Scientist: The target is an O-methyltransferase from Mycobacterium avium complex: MAEAYGQPGATRKPKQVRAASWQGDLYAYLVGWHDPGVVVEFGSAFGVSGMYLSSALRRGRMYSFEINPAWADIAERNISSVTDRYTLTRGAFEDHVDDIPAPIDVALVDGIHTHDFVTRQWQILKPRMAPGGWVLFDDIDFNPGMRQAWLEICAAPGLVGAVEVSKRLGLIELAS

The starting minibinder, 64 residues long, is: MKYYLRIYNHHNGKIKIVDLVIDVDSEEDNEAQAERLIKELREKLPRNGRLMDFIEEIVKFFLQ

Here is the predicted structure of the unmutated complex.
């Protein structure tokens, strides 16, 4: 079956607009190319990353988490404008892990930027990931703690590999 | 615009690291460039392929 990729911002032109959305475009391409059944996003914030991730879903569903109720309201409006293939939980991922169908195919870790939070979320997430699953980490050089957490994660056993993009985005592929 | 990549390849308990730079001219032809990249990826990779292969093809596209 021929597959048409979703195209966020398909006709946008100025580089200033595109530069801000470059990371989002990559998210949409990754999801569109993977065609995942289960996507997880930590920290919806205003739903901008969630819009990109979910816009390319065809058969799967995104599970997002946001503890701030005002932000969750905004995220719900934003994400629902591009898809109905999502569930937004008003709460922390760590408190609602059993609500997510296993296994998880693609996950975005984009919550509180500290070593403790990233490491804890990764440890909870890892056993729930599908073999060969993909995990995306935002702001891997935000501060020394985030940098250290990323270096520990990308050196861990059980990976096929990892990629840093300009010390901003970290991508990992888990072993099958 | 330059994107600095660090690629960690895990093989037999060892990690080989490759650092490289791709230079993406985002001033013009952004829409055409993206369309061409997507077409090449679709031609060269299976739909549910591996992330590391996807990254490798992107690198090849920009490192001509």
């Amino acid at each position: 079956m021929a597959e048409a990729y979703g195209q966020p911002g398909a006709t946008r032109k100025p580089k200033q607009v595109r530069a801000a959305s470059w990371q989002g475009d990559l998210y949409a391409y990754l999801v569109g190319w993977h065609d995942p059944g289960v996507v997880v996003e930590f920290g919806s914030a205003f739903g901008v990353s969630g819009m990109y991730l979910s816009s390319a879903l065809r058969r799967g569903r995104m599970y997002s988490f946001e503890i701030n109720p005002a932000w969750a309201d905004i995220a719900e409006r934003n994400i629902s404008s591009v898809t109905d293939r999502y569930t937004l939980t008003r709460g922390a991922f760590e408190d609602h892990v059993d609500d997510i169908p296993a296994p998880i195919d693609v996950a975005l870790v984009d919550g509180i930027h500290t070593h403790d939070f990233v490491t804890r979320q990764w440890q909870i997430l890892k056993p729930r990931m599908a073999p060969g699953g993909w995990v995306l980490f935002d702001d891997i050089d935000f501060n020394p703690g985030m940098r250290q957490a990323w270096l520990e994660i990308c050196a861990a056993p059980g990976l096929v590999g990892a990629v840093e993009v300009s010390k901003r985005l970290g991508l990992i592929e888990l072993a099958s | 615009m330059k994107y600095y990549l660090r690629i960690y390849n895990h093989h037999n308990g060892k990690i080989k690291i490759v650092d490289l730079v791709i230079d993406v001219d985002s001033e013009e032809d952004n829409e055409a460039q993206a369309e061409r990249l997507i077409k090449e990826l679709r031609e060269k990779l299976p739909r549910n392929g591996r992330l590391m292969d996807f990254i490798e093809e992107i690198v090849k596209f920009f490192l001509q």

Where do they meet?

Colleague: The binder's first strand pairs with the target's backbone from Val160 to Ser166, while its helices lie against target Tyr29, Leu30, Trp33 and Glu173. Every structure and binding effect here is computed rather than measured.

Scientist: Each round builds on the parent, the best design so far. First is L5E+R6I+H10D. Binder Leu5 touches target Val165, binder Arg6 pairs with target Glu164, and binder His10 hydrogen-bonds to target Cys154 and Val160. Is binding diminished?

Colleague: Yes, sharply, in the prediction. No reliable pose emerges. Two new carboxylates facing a largely nonpolar surface may be costly, though no substitution is isolated.

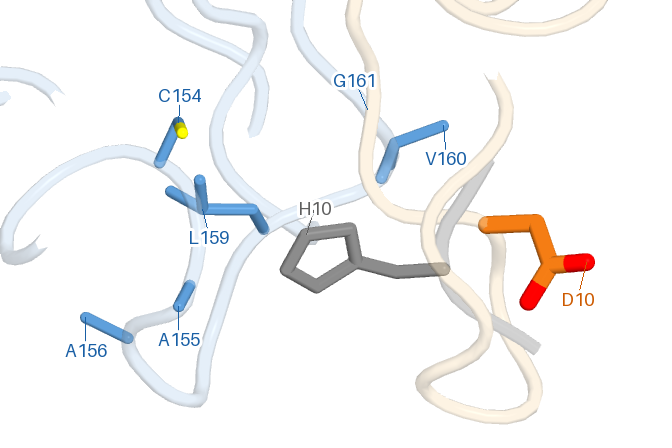
H10D overlaid on the parent's pose near target Cys154 and Val160, with the old side chain gray, the new orange and target residues blue. Here and below, any dashes link polar atoms that lie close in one sampled model; a bond that most other predictions lack is treated as absent in the text.

Scientist: L5Y+R6Y+R42N changes the residues against target Val165 and Glu164, plus one grazing target Trp33. Does it strengthen the binder's hold?

Colleague: No, predicted binding gets much weaker, and the binder cannot be placed with confidence. Adjacent tyrosines might crowd the strand pairing.

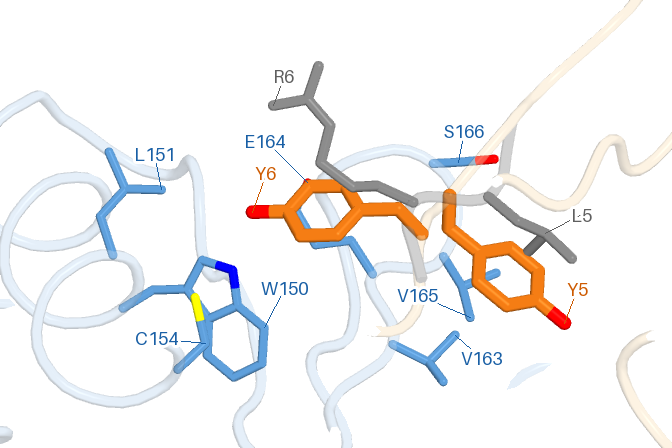
L5Y and R6Y overlaid on the parent's pose near target Glu164 and Val165.

Scientist: Binder His11 has no lasting target contact. Is H11L a gain-of-affinity substitution?

Colleague: No, computed affinity is essentially unchanged. Leucine finds no partner either, probably explaining the indifference.

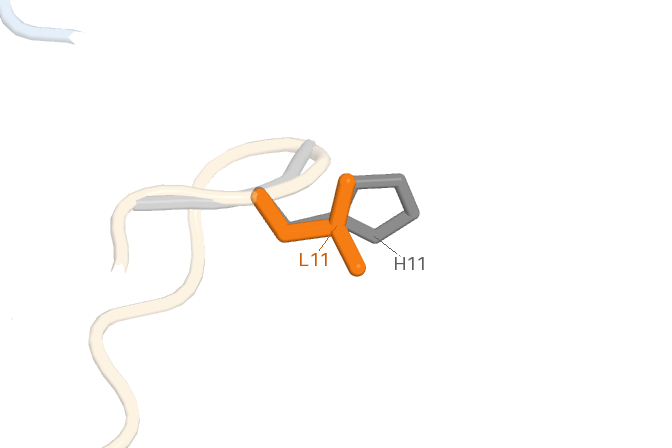
H11L, with no target residue near enough to draw.

Scientist: Binder Ile7 rests on target Val163, while binder Lys2 and Glu31 brush target Ser166 and Lys13. Assess whether K2Q+I7E+E31Q damages binding.

Colleague: It does; modelled binding suffers badly, leaving no dependable pose. Burying a charge against target Val163 is a plausible cause, but three changes arrive together.

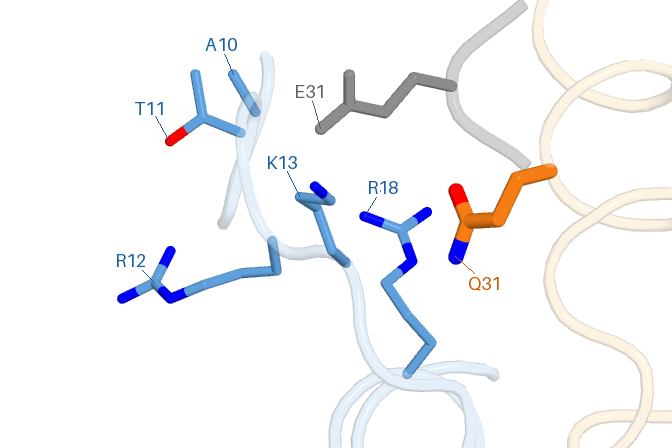
E31Q overlaid on the parent's pose near target Lys13 and Arg18.

Scientist: Does Y4L+Y8W+R47K push affinity up or down? Binder Tyr4 pairs with target Ser166, binder Tyr8 contacts target Cys154, Ala162 and Glu164, and binder Arg47 sits near target Arg58.

Colleague: Neither direction, the prediction suggests. Binder Leu4 keeps the backbone bonds. Binder Trp8 reaches target Leu151 but loses the side-chain hydrogen bond to Glu164, perhaps an even trade. The lysine makes no lasting contact.

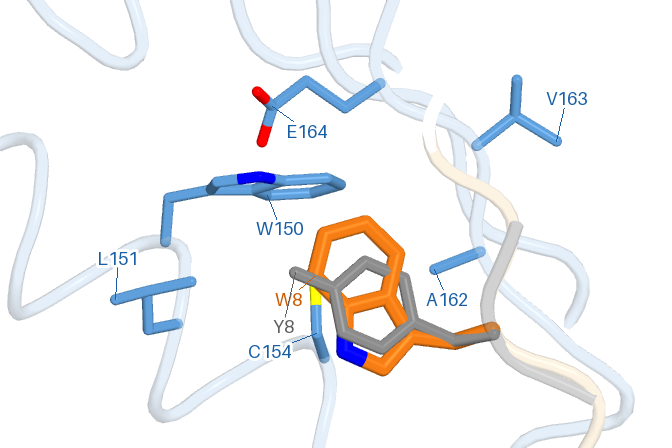
Y8W beside target Leu151, Cys154 and Glu164.

Scientist: Would R47K alone, replacing that loop arginine near target Arg58, be a step backward?

Colleague: No, more like standing still in predicted binding. The lysine skims target Trp33 and retains the positive charge, so presumably little changes.

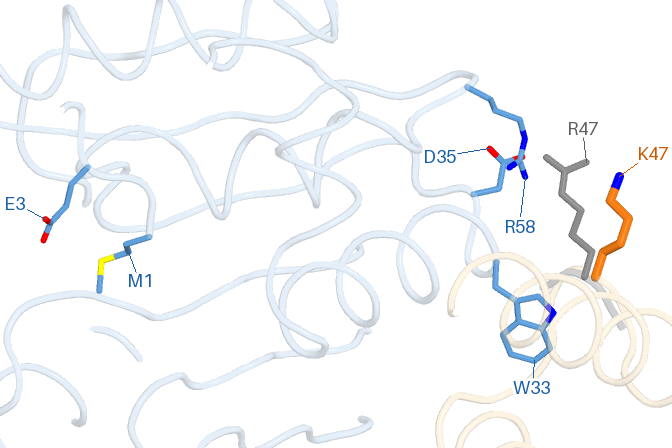
R47K with target Trp33 and Arg58.

Scientist: Binder Ile55, on the second helix, leans on target Val163. Is binding diminished in the I55M variant?

Colleague: Yes, it is predicted to be. Methionine touches both target Val163 and Leu171, so lost contacts don't explain it. The stiffer, branched isoleucine may cost less to hold in place.

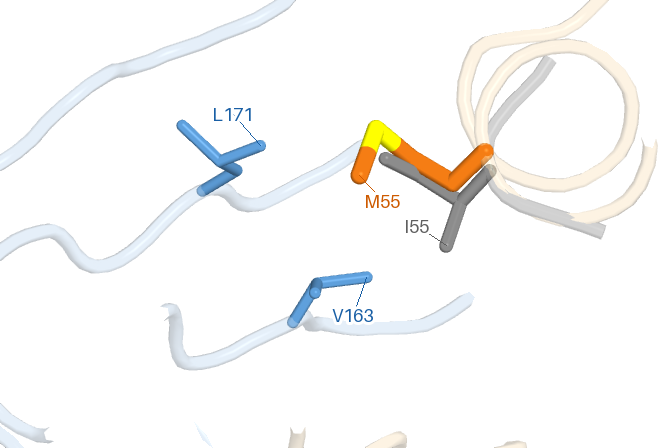
I55M against target Val163 and Leu171.

Scientist: Binder Leu5 meets target Val165, binder His10 covers target Ala155, Leu159 and Val160, and binder Phe54 meets target Leu30 and Trp33. Does L5F+H10S+F54Q strengthen the hold?

Colleague: No, computed binding stays roughly where it was. In a shifted pose, the new phenylalanine adds target Val163, serine keeps only the backbone pairing with target Val160, and glutamine hydrogen-bonds to target Trp33. Gains and losses may cancel.

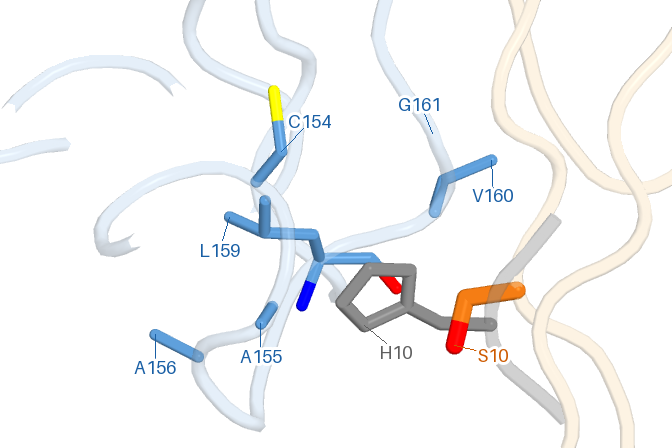
H10S near target Ala155, Leu159 and Val160.

Scientist: Binder Glu27 has no regular partner, binder Ile38 touches target Tyr29, and binder Arg50 forms a salt bridge with target Glu173. Does E27Q+I38Y+R50K gain affinity?

Colleague: No, expected affinity is about the same. The glutamine stays free, the tyrosine still meets target Tyr29, and the lysine only grazes target Trp134 and Glu173. That salt bridge may be dispensable.

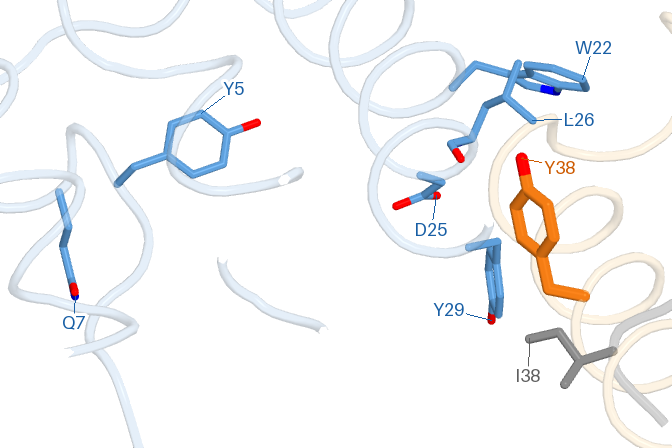
I38Y beside target Tyr29.

Scientist: The parent is still the starting design. Assess whether H10V damages binding, given the histidine's contacts with target Cys154, Ala155, Leu159 and Val160.

Colleague: It doesn't; predicted binding improves greatly, and this becomes the parent. Valine keeps target Leu159 and Val160, which suit its nonpolar side chain. The pose shifts: binder Arg50 trades its salt bridge for a backbone hydrogen bond to target Glu173 and reaches target Trp33, while binder Leu51 gains target Ala162. Reseating may contribute, though the serine variant also shifts, without benefit.

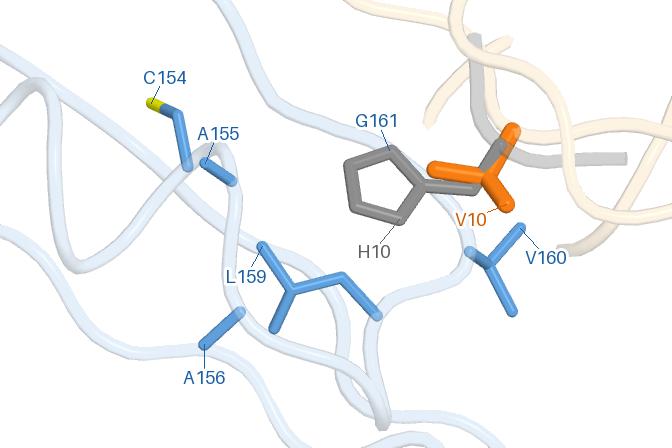
H10V beside target Leu159 and Val160.

Scientist: I'd welcome your opinion on whether Y3H+I58S+F62M moves affinity up or down. Binder Tyr3 and Phe62 lie on target Trp22, the latter also on target Val165, and binder Ile58 brushes target Leu26 and Val163.

Colleague: Neither, as modelled. Histidine keeps target Trp22, methionine moves to target Leu26, and serine makes only glancing contact. This edge seems tolerant.

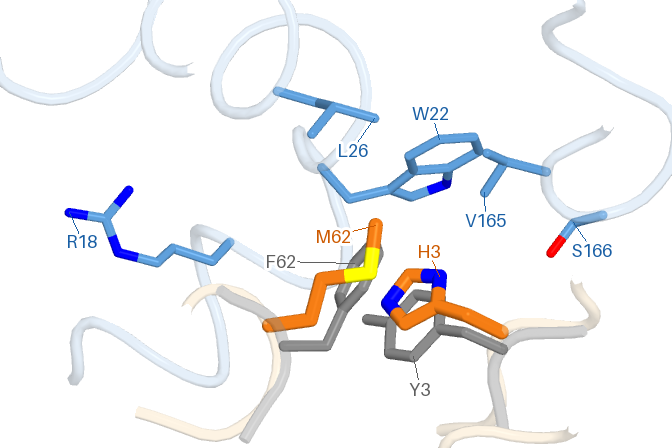
Y3H and F62M near target Trp22, Leu26 and Val165.

Scientist: Would K2S+L5H+R50T be a step backward? Binder Lys2 skims target Ser166, binder Leu5 meets target Val165, and binder Arg50 contacts target Trp33 and Glu173.

Colleague: Yes, predicted binding worsens greatly, with no trustworthy pose. A polar ring may suit target Val165 poorly, although losing the arginine could matter too.

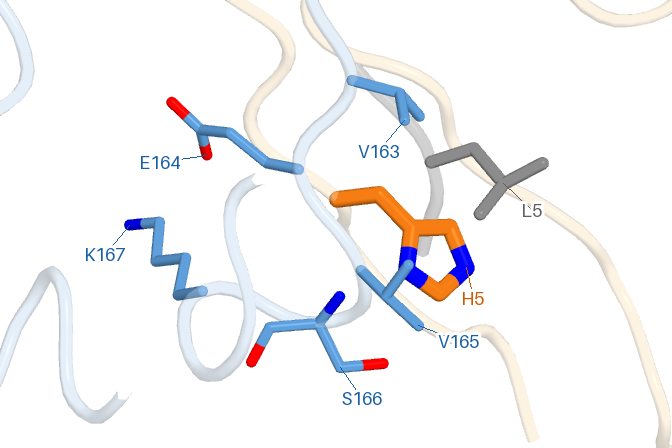
L5H overlaid on the parent's pose near target Val163 and Val165.

Scientist: Binder Tyr4 pairs with target Ser166, binder Asn9 grazes target Val160 and Gly161, and binder Val10 sits on target Leu159 and Val160. Is binding diminished in the Y4T+N9S+V10H variant?

Colleague: No; it is predicted to be enhanced, making this the parent. The restored histidine regains target Cys154 and Ala155, binder Ile15 returns to target Ala155, and binder Arg50 hydrogen-bonds to the backbone of target His34. Threonine and serine keep their predecessors' contacts, which leaves their role unexplained. Threonine's preference for strands might help.

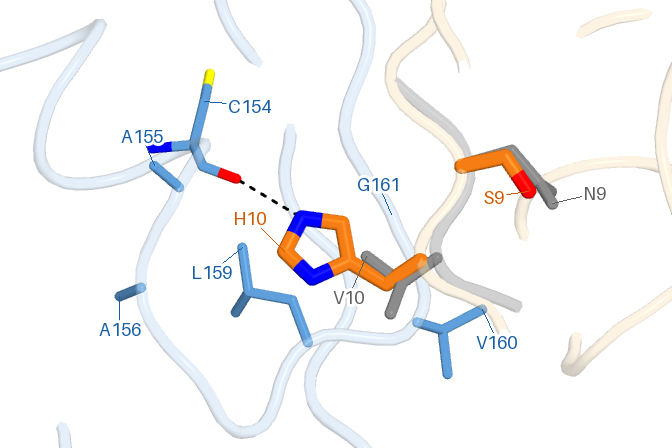
V10H and N9S near target Cys154, Val160 and Gly161.

Scientist: Does Y8F+L51Y+F61Y strengthen the hold? Binder Tyr8 hydrogen-bonds to target Glu164, binder Leu51 nestles by target Ala162, Leu171 and Glu173, and binder Phe61 covers target Asp25, Leu26 and Tyr29.

Colleague: No, computed binding stays about level. Binder Phe8 loses target Glu164 and gains Leu151, while binder Tyr51 and Tyr61 add hydrogen bonds to target Val160 and Asp25. New bonds may merely offset lost contacts.

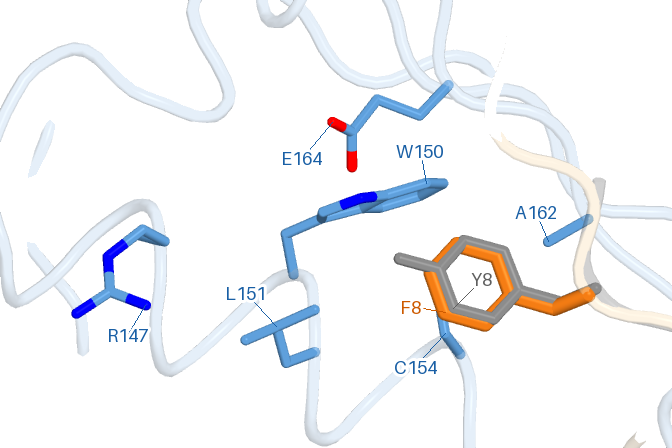
Y8F near target Leu151, Cys154 and Glu164.

Scientist: Binder Arg50 now lies against target Trp33 and His34. Is R50K a gain-of-affinity substitution?

Colleague: No, predicted affinity holds steady. Lysine exchanges target His34 for Trp134, keeping Trp33 and the backbone bond to Glu173. Either long, positive side chain apparently serves.

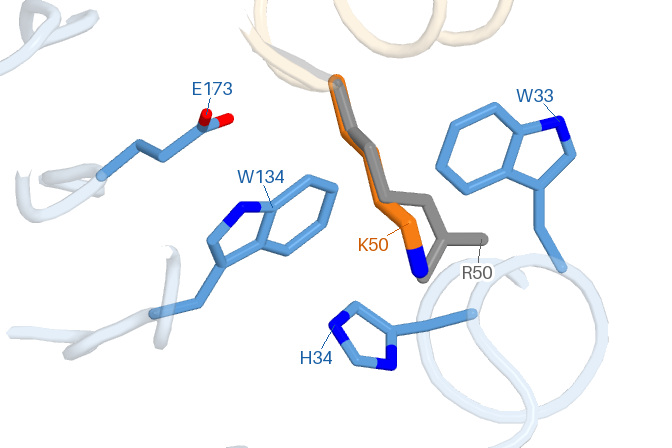
R50K among target Trp33, His34, Trp134 and Glu173.

Scientist: Assess whether S9V+E57K+F61P damages binding. Binder Ser9 skims target Val160 and Gly161, binder Glu57 hydrogen-bonds to target Tyr29, and binder Phe61 covers target Asp25, Leu26 and Tyr29.

Colleague: It does; modelled binding suffers. Valine remains peripheral, lysine loses the hydrogen bond, and proline retains only target Tyr29. Those losses, or proline straining the helix, could be responsible.

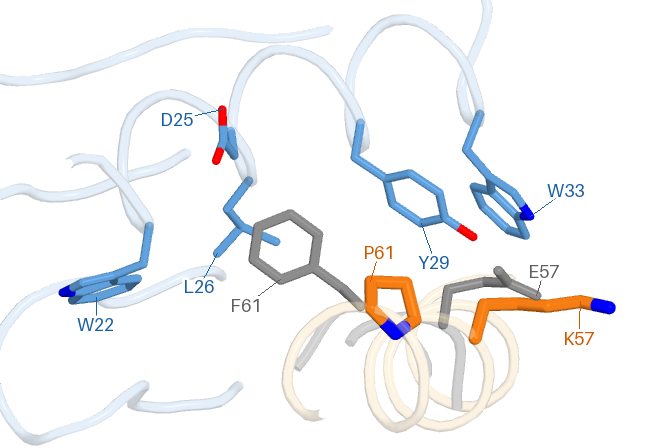
F61P and E57K near target Asp25, Tyr29 and Trp33.

Scientist: Does T4Y+I38L+R42K push affinity up or down? Binder Thr4 pairs with target Ser166, while binder Ile38 and Arg42, on the first helix, now lack lasting contacts.

Colleague: Far down, by prediction. The pairing survives, and leucine and lysine reach target Tyr29 and Trp33. But the pose shifts, separating binder Leu5 from target Val163 and costing binder Arg50 its packing on target Trp33 and its bond to His34. This fits a role for threonine without isolating it.

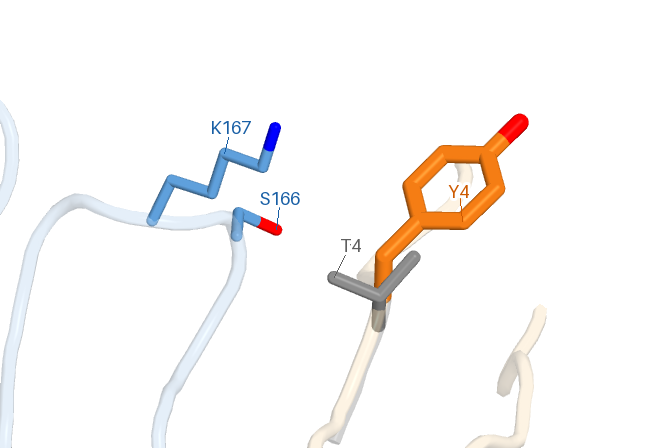
T4Y beside target Ser166 and Lys167.

Scientist: Which design comes out best?

Colleague: The one carrying Y4T+N9S, with binder His10 restored. It is predicted to bind far better than the start, though neither substitution is tried alone. Its sequence is: MKYTLRIYSHHNGKIKIVDLVIDVDSEEDNEAQAERLIKELREKLPRNGRLMDFIEEIVKFFLQ

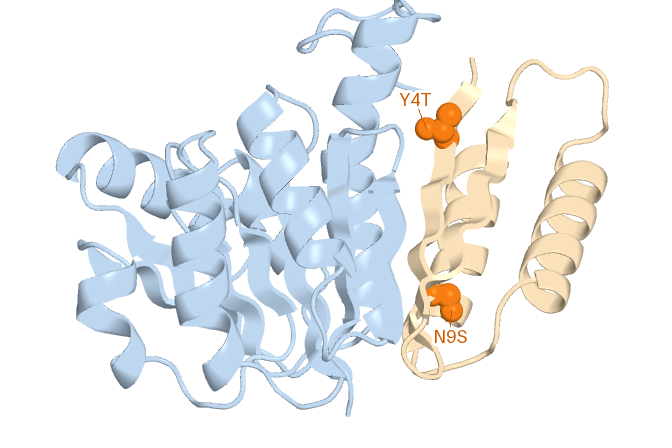
The final complex, with the target pale blue, the binder pale orange and the Y4T and N9S side chains as orange spheres.

Scientist: What does this target want from a binder?

Colleague: The predictions favor a strand whose positions 4, 6, 8 and 10 pair with the backbone of target Ser166, Glu164, Ala162 and Val160. Along that binder strand, they favor Thr4 together with Ser9, nonpolar side chains at 5 and 7 over target Val163 and Val165, and an aromatic ring at 8. Position 10 takes valine or histidine, depending on context.

On the binder's second helix, they favor arginine or lysine at 50, a bulky residue at 51 and isoleucine over methionine at 55, with binder Phe54, Glu57 and Phe61 against the target helix bearing Tyr29. Judging from combined substitutions, avoid charged or polar residues at 5 and 7, proline in that helix, and changes that add first-helix contacts while displacing the rest of the interface.